Substitutions in a minibinder for an Eggerthellales CDP-alcohol phosphatidyltransferase

Target sequence, possibly one domain of the protein: MGRQSDEALKLADIDELIHYLMQNHSAYMQWSEVTYYLTDANDIYWRAQNTNELNEKGHFVDCSELIASIREFVDLPFMEGNRSIRDVFDEATFYASVKIDGQGTPVPVI

Starting 90-residue binder: MFEQLLRLLRRHPRLEPDEEDVRRHRERLRRRFPPDLQGARLLEVEAYEIDDDIEYLFIYERTDDDGNTVIFAILYDPDDGQAHIFERPQ

A model of the two together, with the target as the first chain:
């Protein structure tokens, strides 16, 4: 769990998450002791990845299918208990995947 | 994770990256990472052939708020547009 919870995104509802993802292309979502990487693929598809493991190419392991509609993506049941992002939104904590430090430099969050 | 990434990639053939391809890939990455990666300096670009695909590793240097040098990398797959940032532990 050792994530930076005091730097969590302040998202009032699922529509703010959708807007954030459309603008920033990725975010981390922490729920049920798993940190997921929510990201687009070529501005066409969305996917969720489990950050606990790397695949053979060095990327996080996919744990959802690719889906073109972000609104369908947030309803995709890819987590334990057949839960979707919308289902866990109030329980989950979201983080930026990149932040800007005091020098103006983008830095990884995780 | 950074060390794990390097060990994984080094098992594969290393390619000489084409300058024009590198330029295009960095331009596409700008949309996902703040413009110009302000304050970060590109140190090296590595390319690896994995399963008939090419994975790119862009290695950067930045200065943190305490003045320390920090190394981070962006792993990029141009086929599906995946990109992730990994920071070397201090």
């Amino acid at each position: 769990m050792g994530r930076q919870s005091d730097e969590a995104l302040k998202l009032a509802d699922i529509d703010e998450l959708i807007h954030y993802l459309m603008q920033n292309h990725s975010a981390y979502m922490q729920w049920s002791e798993v940190t997921y990487y929510l990201t687009d693929a070529n501005d066409i598809y969305w996917r969720a990845q489990n950050t606990n493991e790397l695949n053979e190419k060095g990327h996080f392991v996919d744990c959802s299918e690719l889906i073109a509609s972000i609104r369908e993506f947030v309803d995709l049941p890819f987590m334990e208990g057949n839960r979707s992002i919308r289902d866990v939104f109030d329980e989950a904590t979201f983080y930026a995947s990149v932040k800007i430090d005091g020098q103006g430099t983008p830095v990884p969050v995780i | 994770m950074f060390e794990q990434l390097l060990r994984l990639l080094r098992r594969h053939p290393r390619l000489e990256p084409d300058e024009e391809d590198v330029r295009r890939h960095r331009e596409r990455l700008r949309r996902r990472f703040p413009p110009d990666l302000q304050g970060a300096r590109l140190l090296e670009v590595e390319a690896y052939e994995i399963d008939d695909d090419i994975e790119y590793l862009f290695i950067y240097e930045r200065t943190d708020d305490d003045g320390n040098t920090v190394i981070f990398a962006i792993l990029y797959d141009p086929d599906d547009g995946q990109a992730h940032i990994f920071e070397r532990p201090q």

The site on this CDP-alcohol phosphatidyltransferase includes a loop bearing Leu54, Glu56, Lys57, Gly58 and His59, strand residues Tyr37, Arg47, Gln49 and Phe60, and an acidic patch at Asp40 and Asp43. All structures and effects on binding here are computed from predictions of the interface, not measured.

Each variant is compared with the parent sequence, meaning the best design so far, and its substitutions carry forward only if it ranks better. Substitutions come in groups, so their individual effects can only be inferred.

Q: What do Ile85Leu and Glu87Lys, in the binder's fourth strand, do?

A: The modelled interface improves, and both enter the parent sequence. Leu85 keeps isoleucine's contacts with target Val98 and Pro108, while Lys87 reaches target Val107 as well as Pro108. That packing may help, although binder Arg62 loses its salt bridge to target Asp101.

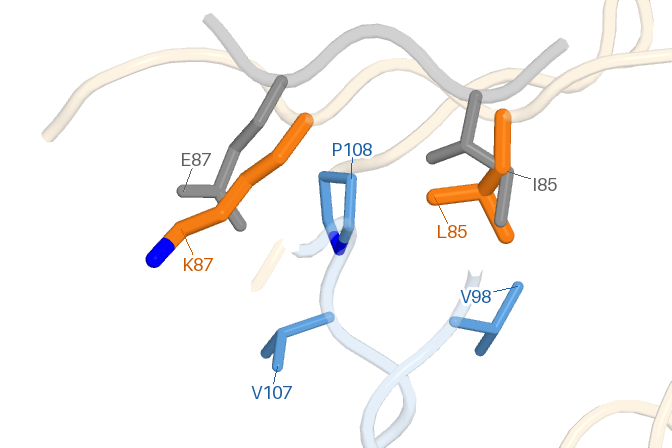
Ile85Leu and Glu87Lys near target Val98, Val107 and Pro108, with old side chains gray, new ones orange and target residues blue. The close-ups each come from a single predicted structure, whose polar contacts are dashed; the text goes by what most predictions agree on, which may be fewer bonds.

Q: How do Phe33Leu in a loop and Asp53Glu in the second strand fare?

A: The variant ranks far worse. Leu33 loses the ring's contact with target Val98, whereas Glu53 preserves the salt bridge to target Lys57. Lost aromatic packing is therefore a plausible cause.

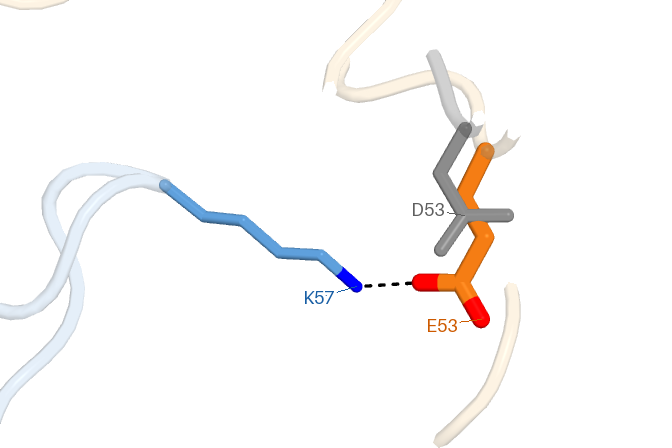
Asp53Glu beside target Lys57.

Q: What follows from Leu9Gln in the first helix and Leu37Pro in a loop?

A: Predicted affinity falls sharply, and the binder cannot be placed reliably. In the parent sequence, Leu9 grazes target Lys57 and Leu37 rests against target Pro106. Trading leucines for a polar residue and a rigid proline may disturb the binder's own fold.

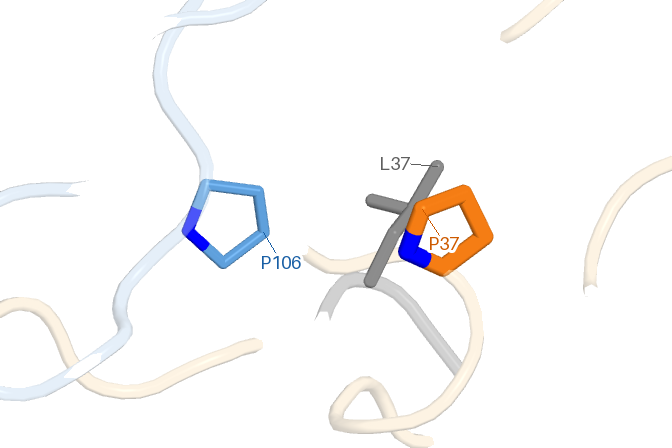
Leu37Pro near target Pro106, overlaid on the parent's pose.

Q: What about Arg32Tyr in the second helix with Ile50Val in the first strand?

A: This pair scores below the parent sequence. Tyr32 hydrogen-bonds to target Asp40 but lacks arginine's salt bridge there and its hydrogen bond to target Thr39. Val50 still meets target Glu56 and Lys57, so the lost charge beside the acidic patch seems the likelier cost.

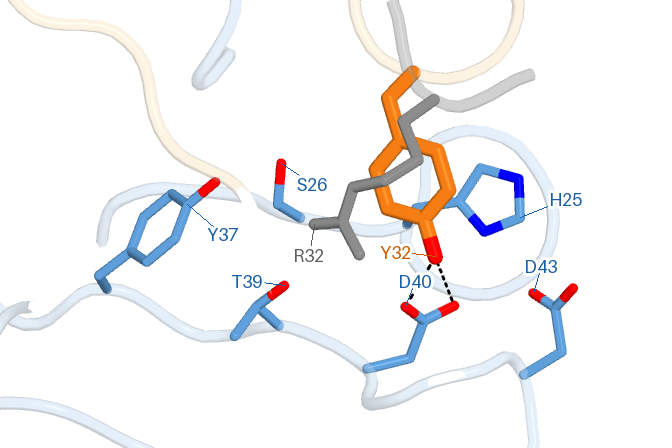
Arg32Tyr among target His25, Thr39 and Asp40.

Q: How do Arg31Leu and Arg32Asn, neighbors in the second helix, affect the complex?

A: They are predicted to destabilize it greatly, leaving no dependable pose. Binder Arg31 had a backbone hydrogen bond to target His25, and Arg32 paired with target Asp40. Removing both positive charges probably suits this acidic surface poorly.

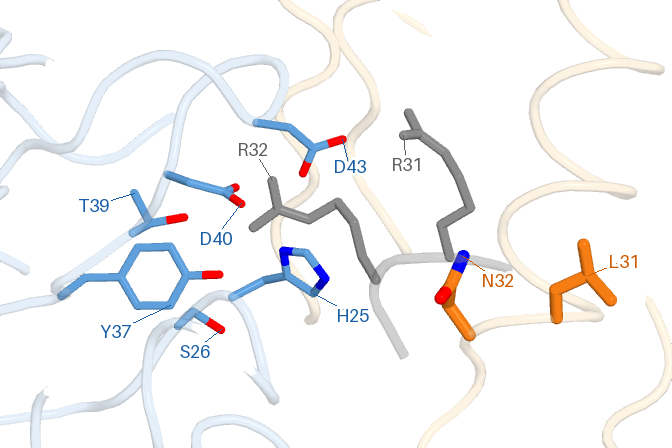
Arg31Leu and Arg32Asn near target His25, Asp40 and Asp43, overlaid on the parent's pose.

Q: What is the effect of the loop substitutions Leu37Val and Asp65Asn?

A: The modelled interface deteriorates. Asn65 adds a hydrogen bond to the backbone of target Gly102, but the shorter Val37 no longer reaches target Pro106. Binder Asp80 also loses its backbone hydrogen bond to target Asn42, and the losses appear to outweigh the gain.

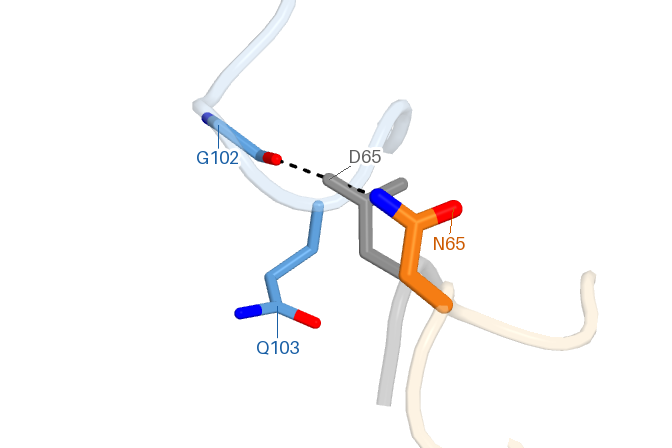
Asp65Asn near target Gly102 and Gln103, with the parent overlaid on the variant's pose.

Q: Where do Pro34Arg in a loop and Phe72His in the third strand leave the design?

A: It ranks worse. Pro34 had brushed target Ile100 and Phe72 had lain against target Pro106, but neither replacement holds a steady contact, and the binder shifts. Polar side chains may match these nonpolar partners less well.

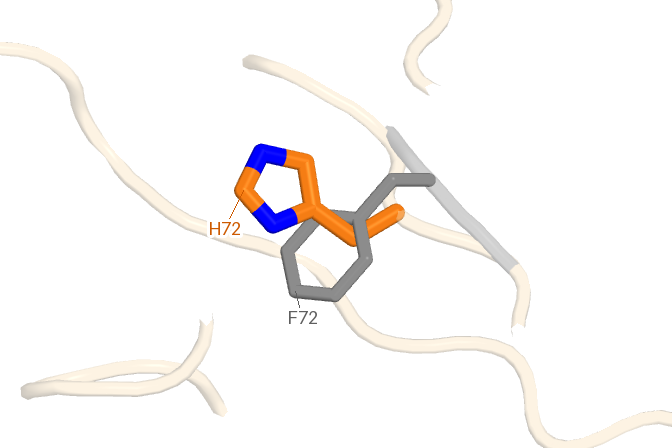
Phe72His, with the parent overlaid on the variant's pose and no target residue close enough to draw.

Q: What happens with Arg32Lys in the second helix and Glu55Asp in the second strand?

A: The variant scores far below the parent sequence, and its placement is uncertain. Binder Arg32 had bonded to target Thr39 and Asp40, and Glu55 to target His59. Both charges survive, so shorter reach or altered geometry may be responsible.

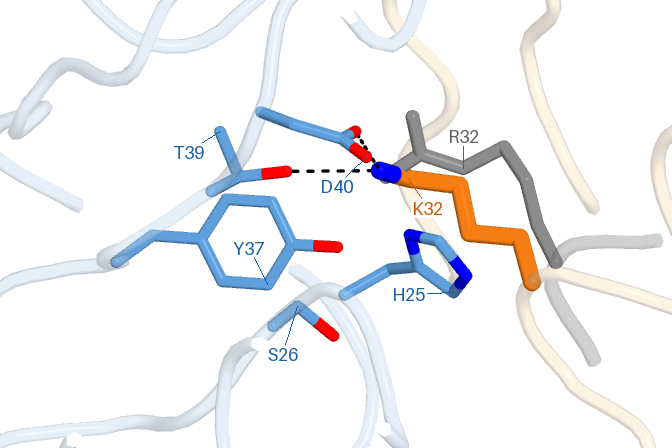
Arg32Lys near target His25, Thr39 and Asp40.

Q: How does Glu55Asp fare alongside Asp65Glu in a loop and Gln82Asn and Lys87Ile in the fourth strand?

A: Predicted affinity falls. In a shifted pose, Asp55 still hydrogen-bonds to target His59, and Asn82 bonds to target Arg47 as well as Gln49. However, binder residues 53 and 55 both let go of target Lys57, breaking a salt bridge, and residue 87 leaves target Val107 and Pro108. Any of these losses could contribute.

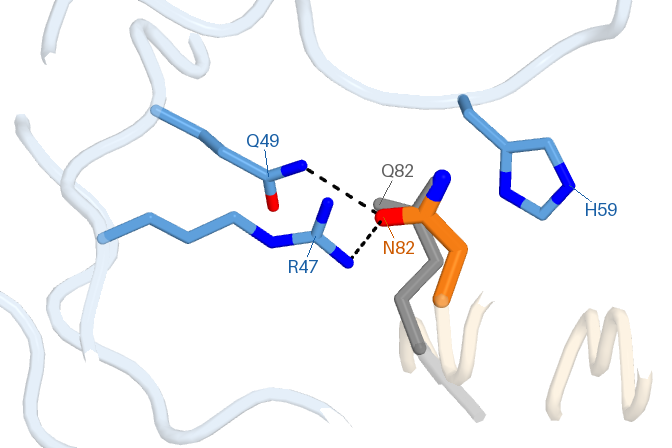
Gln82Asn among target Arg47, Gln49 and His59.

Q: What if Arg32Lys is paired with Asp65Glu?

A: The pair ranks worse. Lys32 keeps the salt bridge to target Asp40 but loses the hydrogen bond to Thr39, and Glu65 only skims target Gln103, where aspartate sat snugly. Conserving charge apparently does not guarantee the same fit.

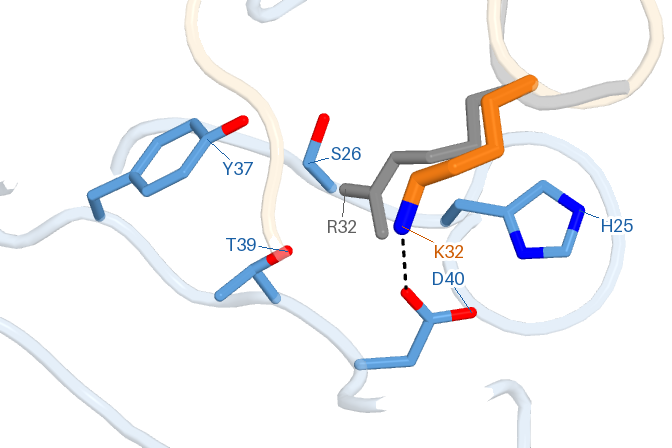
Arg32Lys beside target His25, Thr39 and Asp40.

Q: What do Leu8Ile in the first helix, His12Glu in a loop, and Glu55Lys and Leu75Glu in the strands do together?

A: The modelled interface deteriorates severely, and no trustworthy pose emerges. In the parent sequence, all four positions face the target loop: Leu8 meets Glu56 and Gly58, His12 grazes Glu56, Glu55 lies against Lys57 and bonds to His59, and Leu75 covers Gly58 and His59. Lys55 may repel target Lys57, while Glu75 may bury a charge.

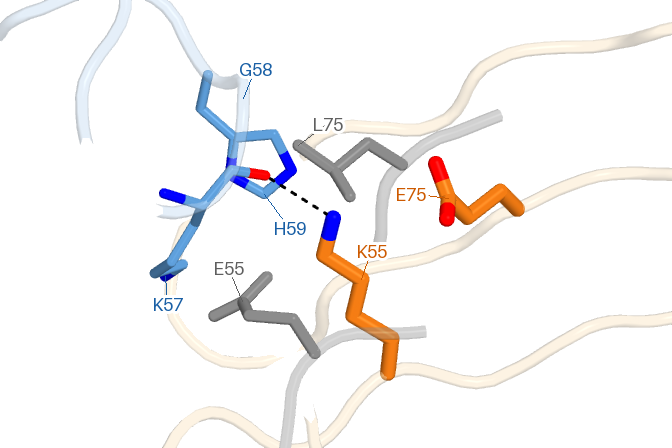
Glu55Lys and Leu75Glu near target Lys57, Gly58 and His59.

Q: What comes of Leu5Val and Arg32Lys in the helices, with Asp53Lys and Leu75Ala in the strands?

A: Predicted affinity is about unchanged, so the parent sequence stays. Lys53 gives up the salt bridge to target Lys57, and Ala75 loses most of leucine's contact with target Gly58 and His59, while Val5 still meets Gly58. Perhaps in compensation, Lys32 here keeps the bonds to target Thr39 and Asp40 and adds others to the backbones of His25 and Asp40.

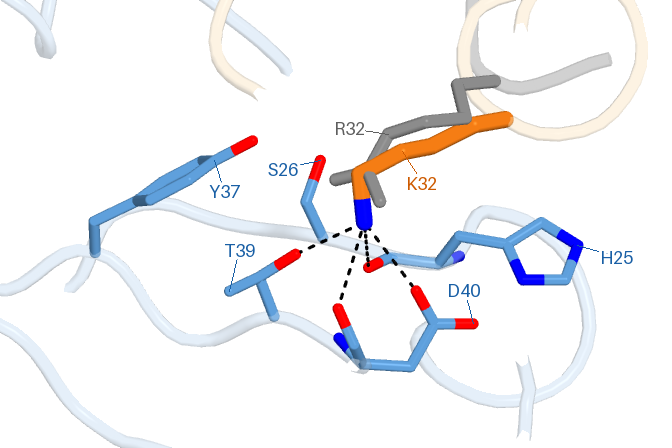
Arg32Lys among target His25, Thr39 and Asp40.

Q: How do His84Asn and Lys87Ile, both in the fourth strand, affect the complex?

A: They are predicted to stabilize it, and both carry forward. Asn84 gives up histidine's contact with target Tyr37 but keeps the hydrogen bond to His59 and adds bonds to Gln49 and the Phe60 backbone. As the pose shifts, residue 87 moves from target Val107 and Pro108 to Lys99. The compact amide, able to donate and accept hydrogen bonds, plausibly suits its polar partners, though either substitution could contribute.

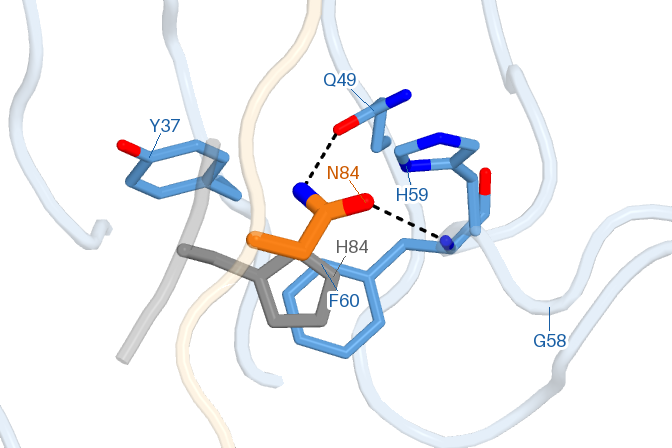
His84Asn among target Tyr37, Gln49, His59 and Phe60.

Q: What follows from Pro78Tyr in a loop and Phe86Gly in the fourth strand?

A: The variant ranks far worse and cannot be positioned with confidence. Pro78 only skims target Asn42 in the parent sequence, whereas Phe86 rests on target Leu54 and Phe60. Glycine removes that hydrophobic side chain and may loosen the strand, although replacing proline could also matter.

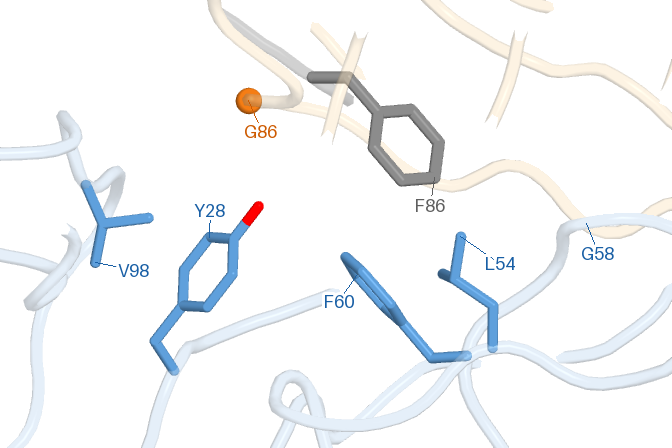
Phe86Gly near target Leu54 and Phe60, overlaid on the parent's pose.

Q: What about Leu5Ala in the first helix with Phe33Asp in a loop?

A: Predicted affinity falls. Ala5 still meets target Gly58, but Asp33 loses the ring's light contact with target Tyr37. Binder Leu8 slides from target Glu56 and Lys57 toward Leu54, and binder Asp53 loses its salt bridge to Lys57. Removing two large nonpolar side chains may loosen the surrounding packing.

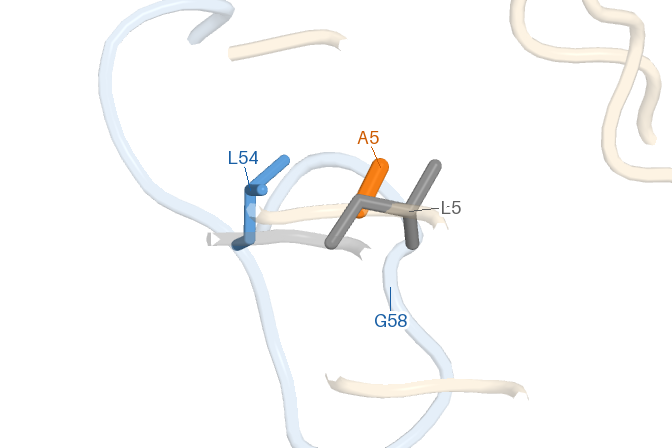
Leu5Ala beside target Leu54 and Gly58.

Q: How do Leu8Ile and Arg28Tyr in the helices fare with Pro35Arg in a loop and Gln82Asn in the fourth strand?

A: The variant scores above the parent sequence and replaces it. Ile8 trades target Glu56 for the nonpolar Leu54 while keeping Lys57 and Gly58. Tyr28 lies against target Asn42 and bonds to its backbone, and the salt bridge to target Asp43 passes from binder Arg28 to Arg31. Asn82 keeps a hydrogen bond to target Gln49 but drops one to Arg47, and position 35 has no lasting contact before or after. A better fit at target Leu54 and Asn42 may explain the gain.

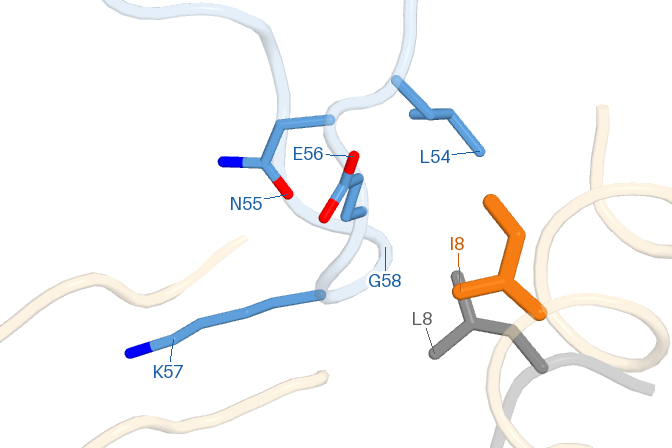
Leu8Ile beside target Leu54, Glu56, Lys57 and Gly58.

Q: What happens with Leu5Val and Ile8Phe in the first helix, Asp80Thr in a loop and Ala83Met in the fourth strand?

A: The modelled interface deteriorates. Val5 retains only light contact with target Gly58, Phe8 exchanges target Leu54 for Glu56, and Thr80 cannot form aspartate's salt bridge to target Arg47. Met83, like alanine, just brushes target Tyr37 and His59. Binder Arg31 also releases target Asp43, so both packing and charge pairing may suffer.

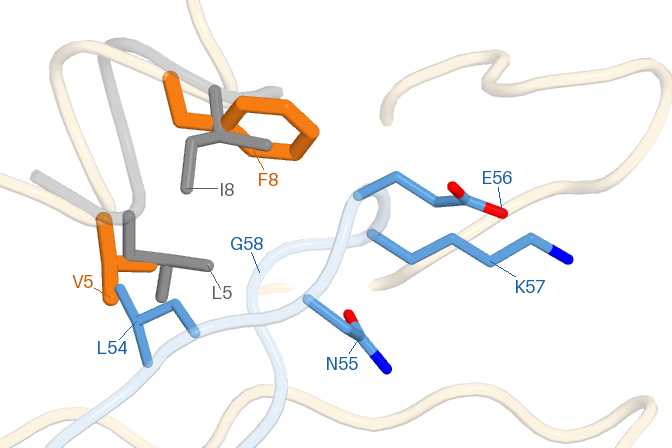
Ile8Phe and Leu5Val near target Leu54, Glu56, Lys57 and Gly58.

Q: Where do Met1Gln at the binder's N-terminus and Asn84Leu in the fourth strand leave the design?

A: It ranks worse. Gln1 meets target Ile100 in place of methionine's partners Asn52, Glu53, Leu54 and Phe60. Leu84 sits against target Tyr37, His59 and Phe60 but cannot make asparagine's hydrogen bonds. Either loss could matter, as could the broken salt bridge between binder Arg32 and target Asp40.

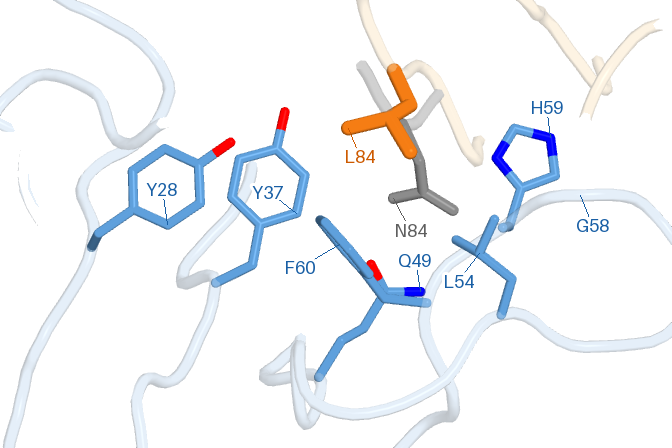
Asn84Leu among target Tyr37, Gln49, His59 and Phe60.

Q: What is the effect of Leu5Met in the first helix and Arg35Phe in a loop?

A: The variant scores about level with the parent sequence, which stays. Met5 meets target Gly58 as leucine does, and Phe35 reaches target Arg3 from a previously unengaged position. Binder Ile87 loses contact with target Ile100, perhaps offsetting that addition.

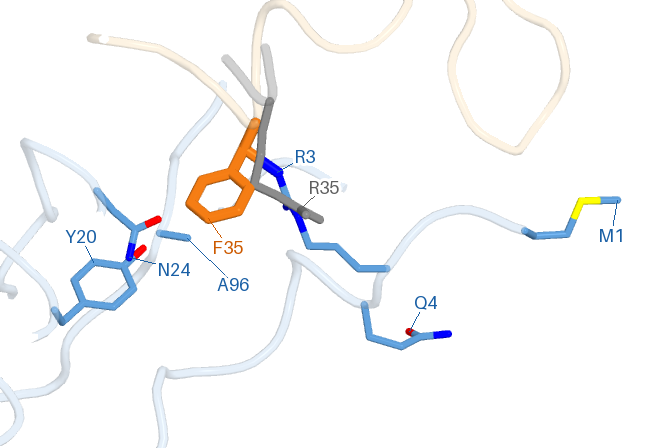
Arg35Phe near target Met1, Arg3 and Asn24.

The best design overall carries Leu8Ile, Arg28Tyr, Pro35Arg, Gln82Asn, His84Asn, Ile85Leu and Glu87Ile. It ranks far better than the starting binder, and its interface is predicted with confidence.

Final binder sequence: MFEQLLRILRRHPRLEPDEEDVRRHREYLRRRFPRDLQGARLLEVEAYEIDDDIEYLFIYERTDDDGNTVIFAILYDPDDGNANLFIRPQ

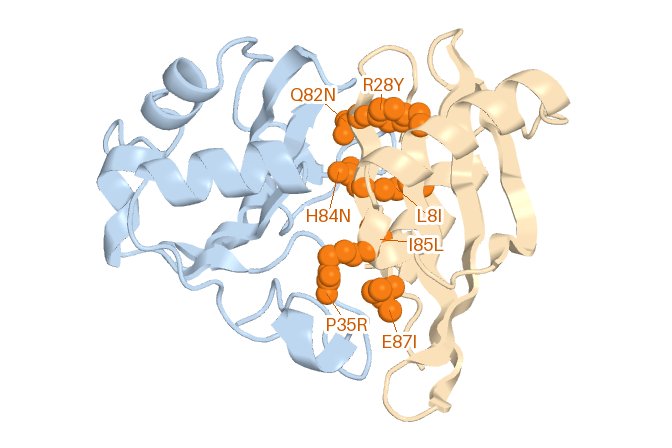
The final complex, with the target pale blue, the binder pale orange and side chains that differ from the start as orange spheres.

The predictions favor nonpolar binder side chains around the target's Leu54 to Phe60 stretch, supplied by Met1, Leu5, Ile8, Leu75 and Phe86. Beside them, they favor hydrogen-bonding groups: binder Glu55 for target His59, and the amides of binder Asn82 and Asn84 for target Gln49, with Asn84 also bonding to His59 and the Phe60 backbone. Complementary charges complete the modelled interface, with binder Arg31 and Arg32 facing target Asp43 and Asp40, and binder Asp77 and Asp80 facing target Lys57 and Arg47.

Judging from grouped substitutions, the predictions disfavor removing the positive charge at binder position 32 or the negative charge at 80, shortening Glu55 or reversing its charge, placing an acid at 75 or a leucine at 84, and stripping the aromatic rings from 33 and 86.